# A nanobody against aryl-sulfate sulfotransferase from Micavibrio sp.

Target: MIKRSVNIQGHATSITLEEEFWHILKAISKKTKRPIRQIVAELDEKKAPEDNLSSAIRVFVLKSVQDGSLD

Starting nanobody (numbered sequentially, like the target): QVQLVESGGGSVQPGGSLRLSCVVSGYNISKALNGWFRQVPGKGLEWVSGIVSRLGVTYYADSVKGRFTISQDNAKNTVYLQMNSLKPEDTAMYYCAAKVLDLRSYEIKDYWGKGTQVTVSS

All structures and effects described here are predictions, and none rests on a binding measurement.

## The hydrophobic centre

Q: What do the CDR3 replacements L101T and I108P do to the starting design?

A: The variant ranks far worse, with no reliable binding pose. In the parent, Leu101 covers the target's Val59, Leu62 and Lys63 and hydrogen-bonds through its backbone to Gln66, while Ile108 rests against target Arg58 and Leu62. Threonine offers less nonpolar surface and proline constrains the loop, so either could be responsible.

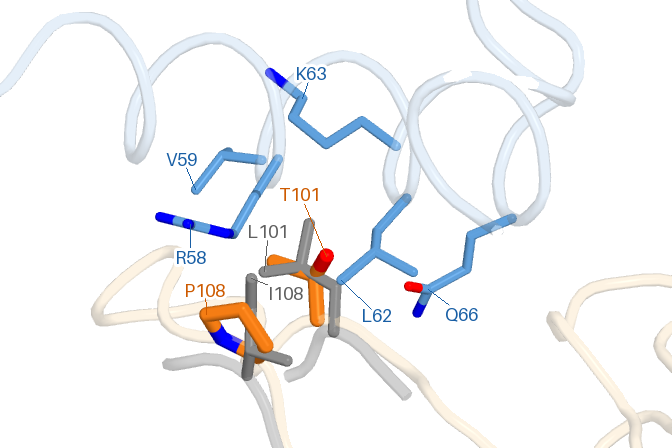
L101T and I108P beside target Arg58, Val59, Leu62, Lys63 and Gln66, with old side chains gray, new ones orange and target residues blue. Throughout, dashed lines are the polar contacts of just the one model drawn; the discussion ignores those that don't recur across predictions.

Q: How does a variant with L33A in CDR1, Y59F in CDR2 and Y106W in CDR3 fare?

A: It underperforms badly in silico and cannot be placed with confidence. The parent's Leu33 fits among target Glu20, Phe21, Ile24 and Leu62, a space alanine probably cannot fill. Binder Tyr59, against target His23 and Ile24, also loses its hydroxyl, and Tyr106, against target Val59 and Lys63, grows bulkier. These effects cannot be separated.

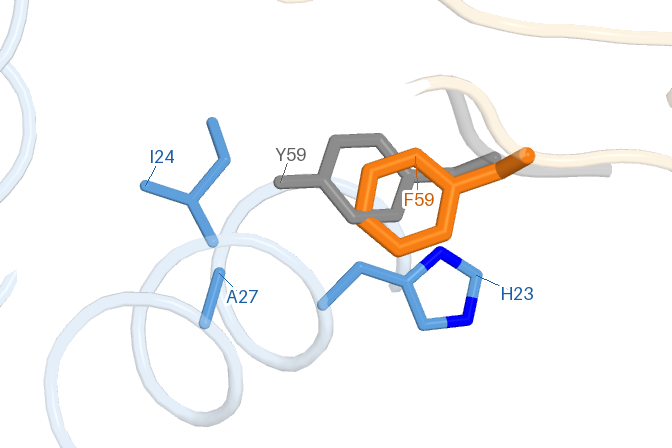
Y59F with target His23, Ile24 and Ala27.

Q: What if the same positions receive L33T, Y59A and Y106S?

A: Predicted binding is greatly reduced, and the pose is again uncertain. All three side chains shrink, which probably strips nonpolar cover from both target helices, around Ile24 on one and Val59 on the other. The starting design remains the parent.

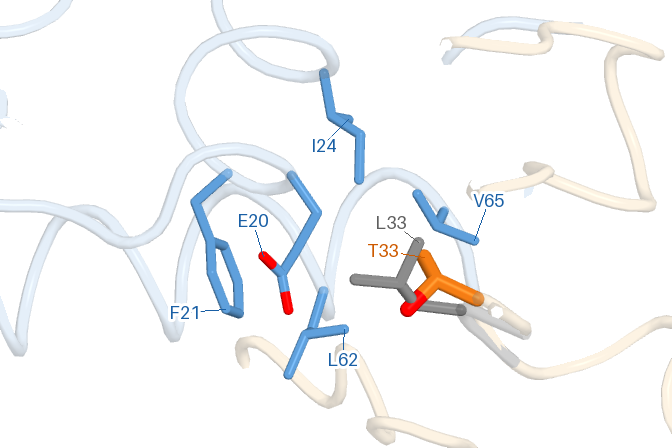
L33T, laid onto the parent's pose, near target Glu20, Phe21, Ile24, Leu62 and Val65.

Q: What follows from V52A in CDR2 with K99Y in CDR3?

A: Predicted binding is improved, and this variant becomes the parent. Tyr99 keeps the lysine's contacts with target Phe21 and Leu62, and also touches and hydrogen-bonds to Glu20. A ring with a polar tip plausibly suits this oily patch with an acidic edge. Ala52 stays on target Val65 but lets go of Ile24.

Elsewhere, framework Phe37 reaches target Glu20 and binder Leu55 reaches Ser64 and Val65, while binder Arg54 loses its salt bridge to Asp71. The gain belongs to the pair of replacements.

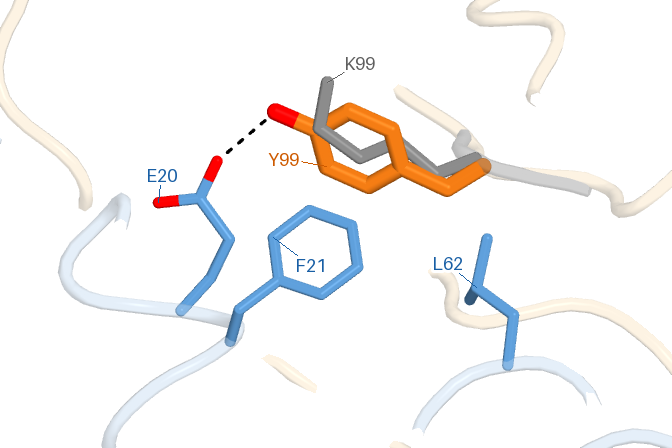
K99Y with target Glu20, Phe21 and Leu62.

## The rim near the target's C-terminus

Q: What is the effect of L55F and G56T, neighbours in CDR2?

A: The variant ranks worse. Phe55 keeps leucine's contacts with target Ser64, Val65 and Leu70 but drops Gly68. Gly56 grazes the target's Lys31, whereas Thr56 finds no lasting partner. Binder Arg54 gains a hydrogen bond to the backbone of target Asp67, and binder Tyr59 leaves target Ala27. The added bulk may shift the loop unfavorably.

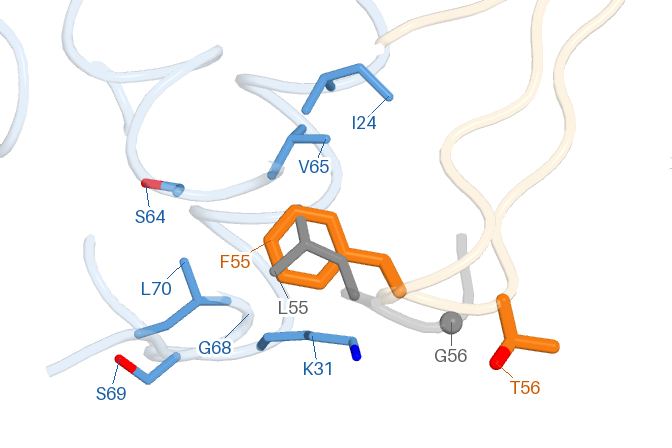
L55F and G56T near target Ile24, Lys31, Ser64, Val65, Gly68 and Leu70.

Q: How does Y59S in CDR2 perform alongside L103R and Y106L in CDR3?

A: This variant outperforms the parent in silico, and all three replacements are carried forward. Leu103 only brushes target Gln66, but Arg103 lies along Lys63 and Gln66, hydrogen-bonds to Gln66 and forms a salt bridge with Asp67. A long, positive side chain suits that polar rim and is the likeliest source of the gain, though it is not tested alone.

The other two give up contacts. Ser59 still touches target His23 but loses Ala27 and the hydrogen bond to the His23 backbone. Leu106 only skims target Val59 and Lys63, where tyrosine rests firmly on Val59.

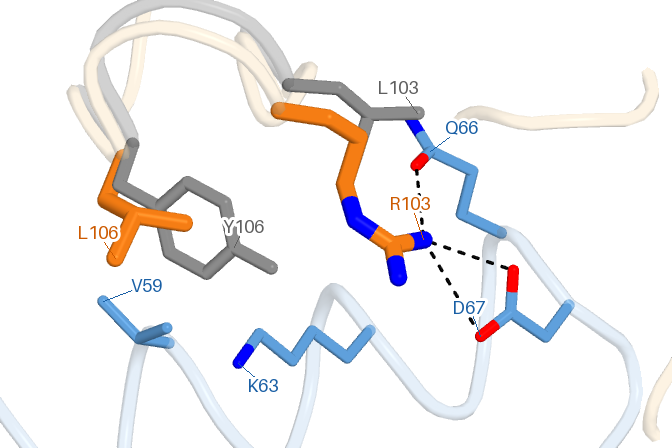
L103R and Y106L with target Val59, Lys63, Gln66 and Asp67.

## CDR1 and CDR3

Q: What happens with A32E and L33Y in CDR1 plus L101K in CDR3?

A: Predicted binding falls sharply, and no dependable pose emerges. Glu32 brings a charge where alanine grazes target Val65, and Tyr33 enlarges the side chain against Ile24 and Leu62. Lys101 puts a positive charge by target Val59, Leu62 and Lys63. Burying the new charges may be costly, but no single cause is established.

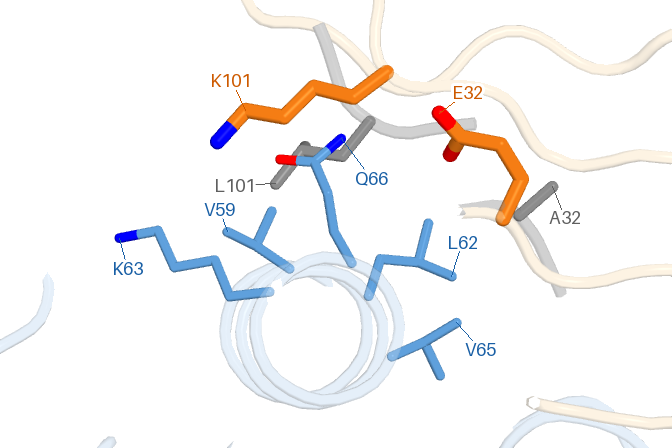
L101K and A32E, laid onto the parent's pose, near target Val59, Leu62, Lys63, Val65 and Gln66.

Q: What do S105T and E107Y, both in CDR3, change?

A: Predicted binding is essentially unchanged, so the parent stays. Neither position holds a persistent contact with the target before or after, which probably explains the tolerance. Binder Ile108 slips off target Val59 without evident cost.

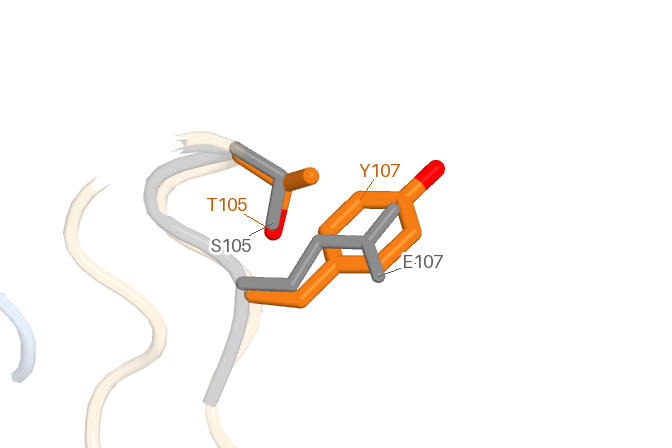
S105T and E107Y, with no target residue close enough to draw.

Q: Where does a variant with L33Y in CDR1 and Y99N and L106N in CDR3 rank?

A: It ranks worse than the parent. Tyr33 retains target Ile24 and Leu62 and adds contact with Glu20, including a hydrogen bond to its backbone, so a ring can be accommodated here. Asn99 still meets target Phe21 and Leu62 but loses Glu20, and Asn106 is as peripheral as the leucine. A small polar residue at 99 may cover the hydrophobic patch poorly, although Tyr33 could also carry a cost.

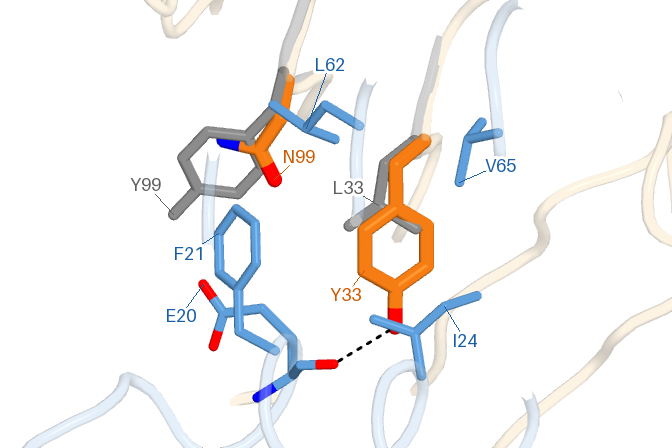
L33Y and Y99N with target Glu20, Phe21, Ile24, Leu62 and Val65.

Q: How does the binder respond to R54W in CDR2 with Y99L and R103N in CDR3?

A: It underperforms by a wide margin in silico, leaving no trustworthy pose. In the parent, Arg54 hydrogen-bonds to the backbone of target Gln66, Tyr99 to Glu20, and Arg103 to Gln66 while pairing with Asp67. Leucine cannot make the tyrosine's bond, and asparagine is short and uncharged. Disturbing these polar links together, and removing two positive charges, plausibly explains the drop.

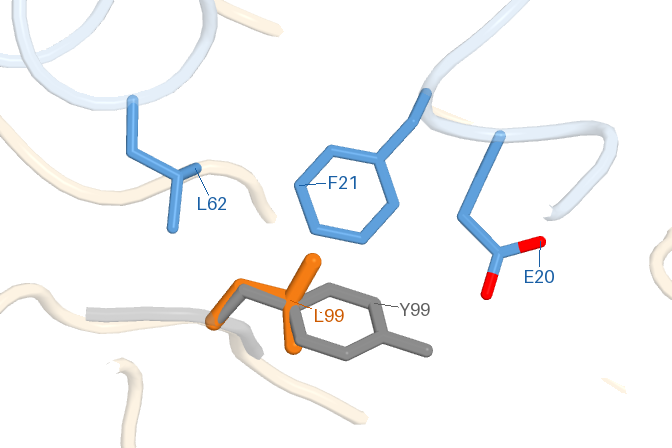
Y99L, laid onto the parent's pose, near target Glu20, Phe21 and Leu62.

## CDR2 and the loops beside it

Q: What comes of L55F and S59Y in CDR2 together with Y99R in CDR3?

A: The variant ranks far worse and its placement is unresolved. Ser59, beside target His23, reverts to a tyrosine that earlier parents accommodate. Phe55, at the target's C-terminal loop, has already appeared in a poorer variant that kept a pose. Suspicion therefore falls partly on Arg99, whose bulky charged tip may fit badly against target Phe21 and Leu62, despite the nearby Glu20.

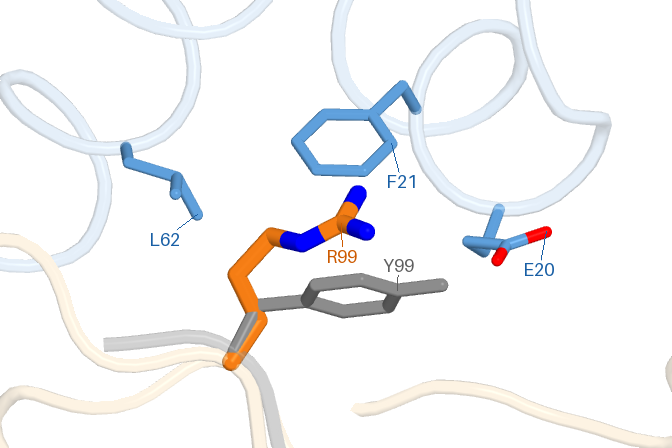
Y99R, laid onto the parent's pose, near target Glu20, Phe21 and Leu62.

Q: What is the result of L33N in CDR1 and L55K in CDR2?

A: Predicted binding is much reduced, with no convincing pose. The parent's Leu33 touches target Ile24 and Leu62, and its Leu55 touches Ser64, Val65, Gly68 and Leu70. An amide and a charged amine are probably poor partners for these largely nonpolar surfaces.

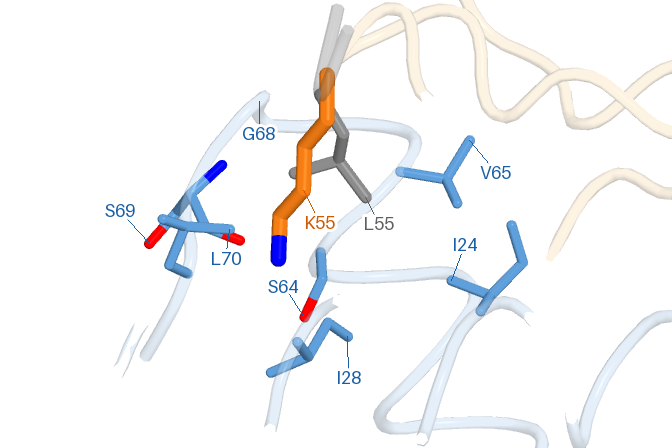
L55K, laid onto the parent's pose, near target Ile24, Ile28, Val65 and Leu70.

Q: What about S53G in CDR2 with E107Y and K109Y in CDR3?

A: This variant ranks better and becomes the parent. Direct contacts hardly explain why: Gly53 just brushes target Val65, which serine does not steadily reach, and positions 107 and 109 remain without a regular partner.

The changes lie elsewhere. Binder Lys31 gains a hydrogen bond to the backbone of target Gln66 as Arg54 loses its own. Binder Leu33 trades target Leu62 for Glu20 and Phe21, and Leu55 leaves Ser64. Glycine may let CDR2 settle differently, but that is an inference.

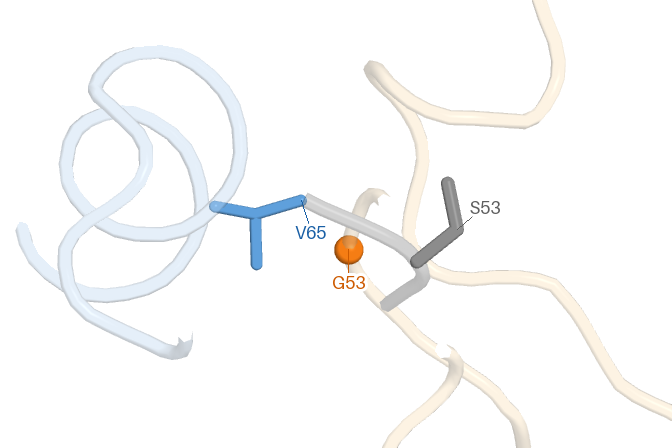
S53G beside target Val65.

Q: How do L55Y in CDR2 and Y99R and R103F in CDR3 affect the new parent?

A: Predicted binding drops steeply, and no pose is credible. Phe103 can reproduce neither arginine's hydrogen bond to target Gln66 nor its salt bridge to Asp67. Arg99 again brings a charge to the Phe21 and Leu62 patch, and Tyr55 enlarges a residue now lying against target Asp71. Any of these could contribute.

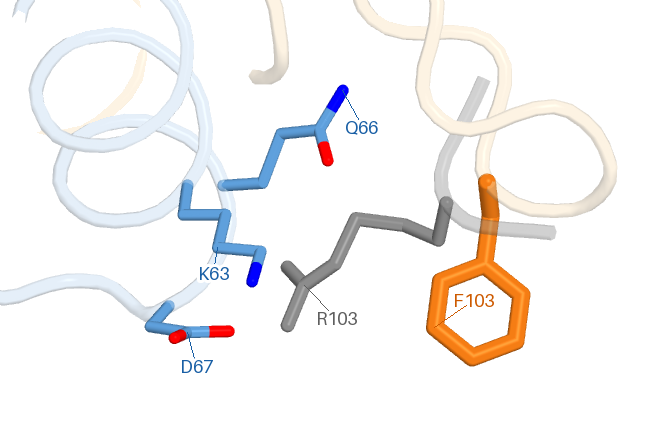
R103F, laid onto the parent's pose, near target Lys63, Gln66 and Asp67.

## The centre and its edges

Q: What do L33I in CDR1 and Y99K in CDR3 do together?

A: The variant ranks about level with the parent, which is retained. Ile33 keeps target Glu20, Phe21 and Ile24 and adds Leu62. Lys99 still lies against Phe21 and Leu62, presumably through its carbon chain, but loses Glu20 and its hydrogen bond; binder Phe37 also leaves Glu20. Gains and losses may cancel. Either way, Tyr99 is not indispensable, and charge alone cannot explain the Arg99 variants.

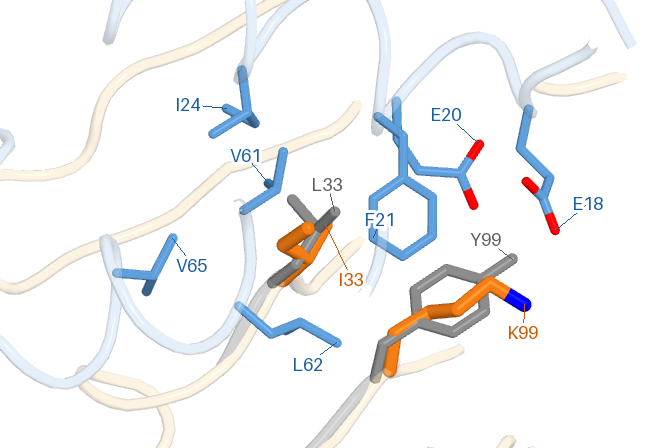
L33I and Y99K with target Glu20, Phe21, Ile24, Leu62 and Val65.

Q: What is the outcome of R54L and V57I in CDR2 with L101N in CDR3?

A: The variant ranks far worse and adopts a different pose. Leu54 loses the salt bridge that Arg54 has regained with target Asp71, and hydrogen-bonds through its backbone to Gln66. Position 57 moves from target Leu70 to Leu62. Asn101 merely grazes Asp67, abandoning leucine's hold on Val59, Leu62 and Lys63 and its backbone bond to Gln66. Losing that anchor may be what lets the binder move.

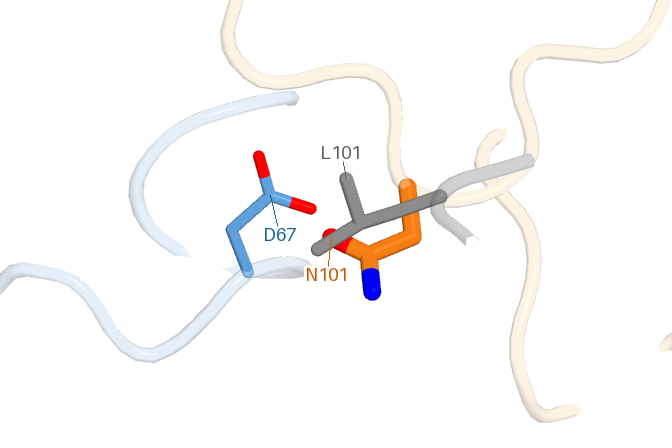
L101N near target Asp67, with the parent laid onto the new pose.

## What the target wants

The best design carries V52A, S53G, Y59S, K99Y, L103R, Y106L, E107Y and K109Y. It ranks far better than the start, and its interface is confidently predicted.

Final nanobody: QVQLVESGGGSVQPGGSLRLSCVVSGYNISKALNGWFRQVPGKGLEWVSGIAGRLGVTSYADSVKGRFTISQDNAKNTVYLQMNSLKPEDTAMYYCAAYVLDRRSLYIYDYWGKGTQVTVSS

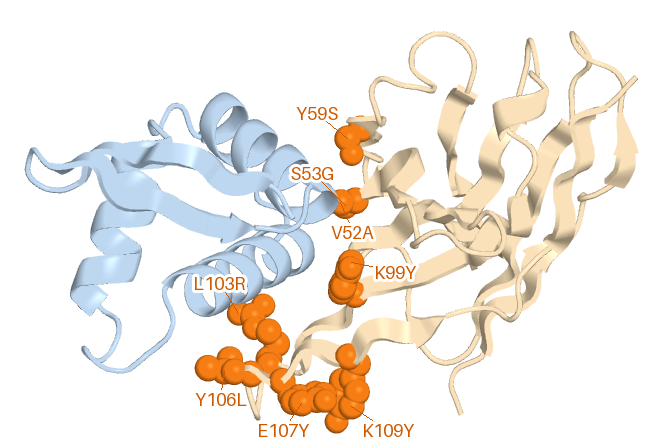
The final complex, with the target pale blue, the binder pale orange and side chains that differ from the start as orange spheres.

The predictions favor nonpolar cover over the target's Phe21, Ile24, Val59 and Leu62. Binder position 33 suits leucine or isoleucine, with leucine at 101 and isoleucine at 108. Tyrosine at 99 covers this patch while bonding to target Glu20, though lysine holds level when paired with Ile33. Framework Phe37 and Trp47 meet the same helix around Glu20.

At the rim, the predictions favor polar partners: binder Arg103 for target Gln66 and Asp67, Arg54 for Asp71, and Lys31 and the Leu101 backbone for Gln66. Small residues at binder positions 52, 53 and 59 are compatible with the best ranking, and 105, 107 and 109 appear tolerant.

Since replacements always come in groups, the cautions are inferences. The predictions favor avoiding small or polar residues at 33, polar or charged ones at 101, arginine at 99, aromatic or charged ones at 55, and loss of the arginines at 54 and 103.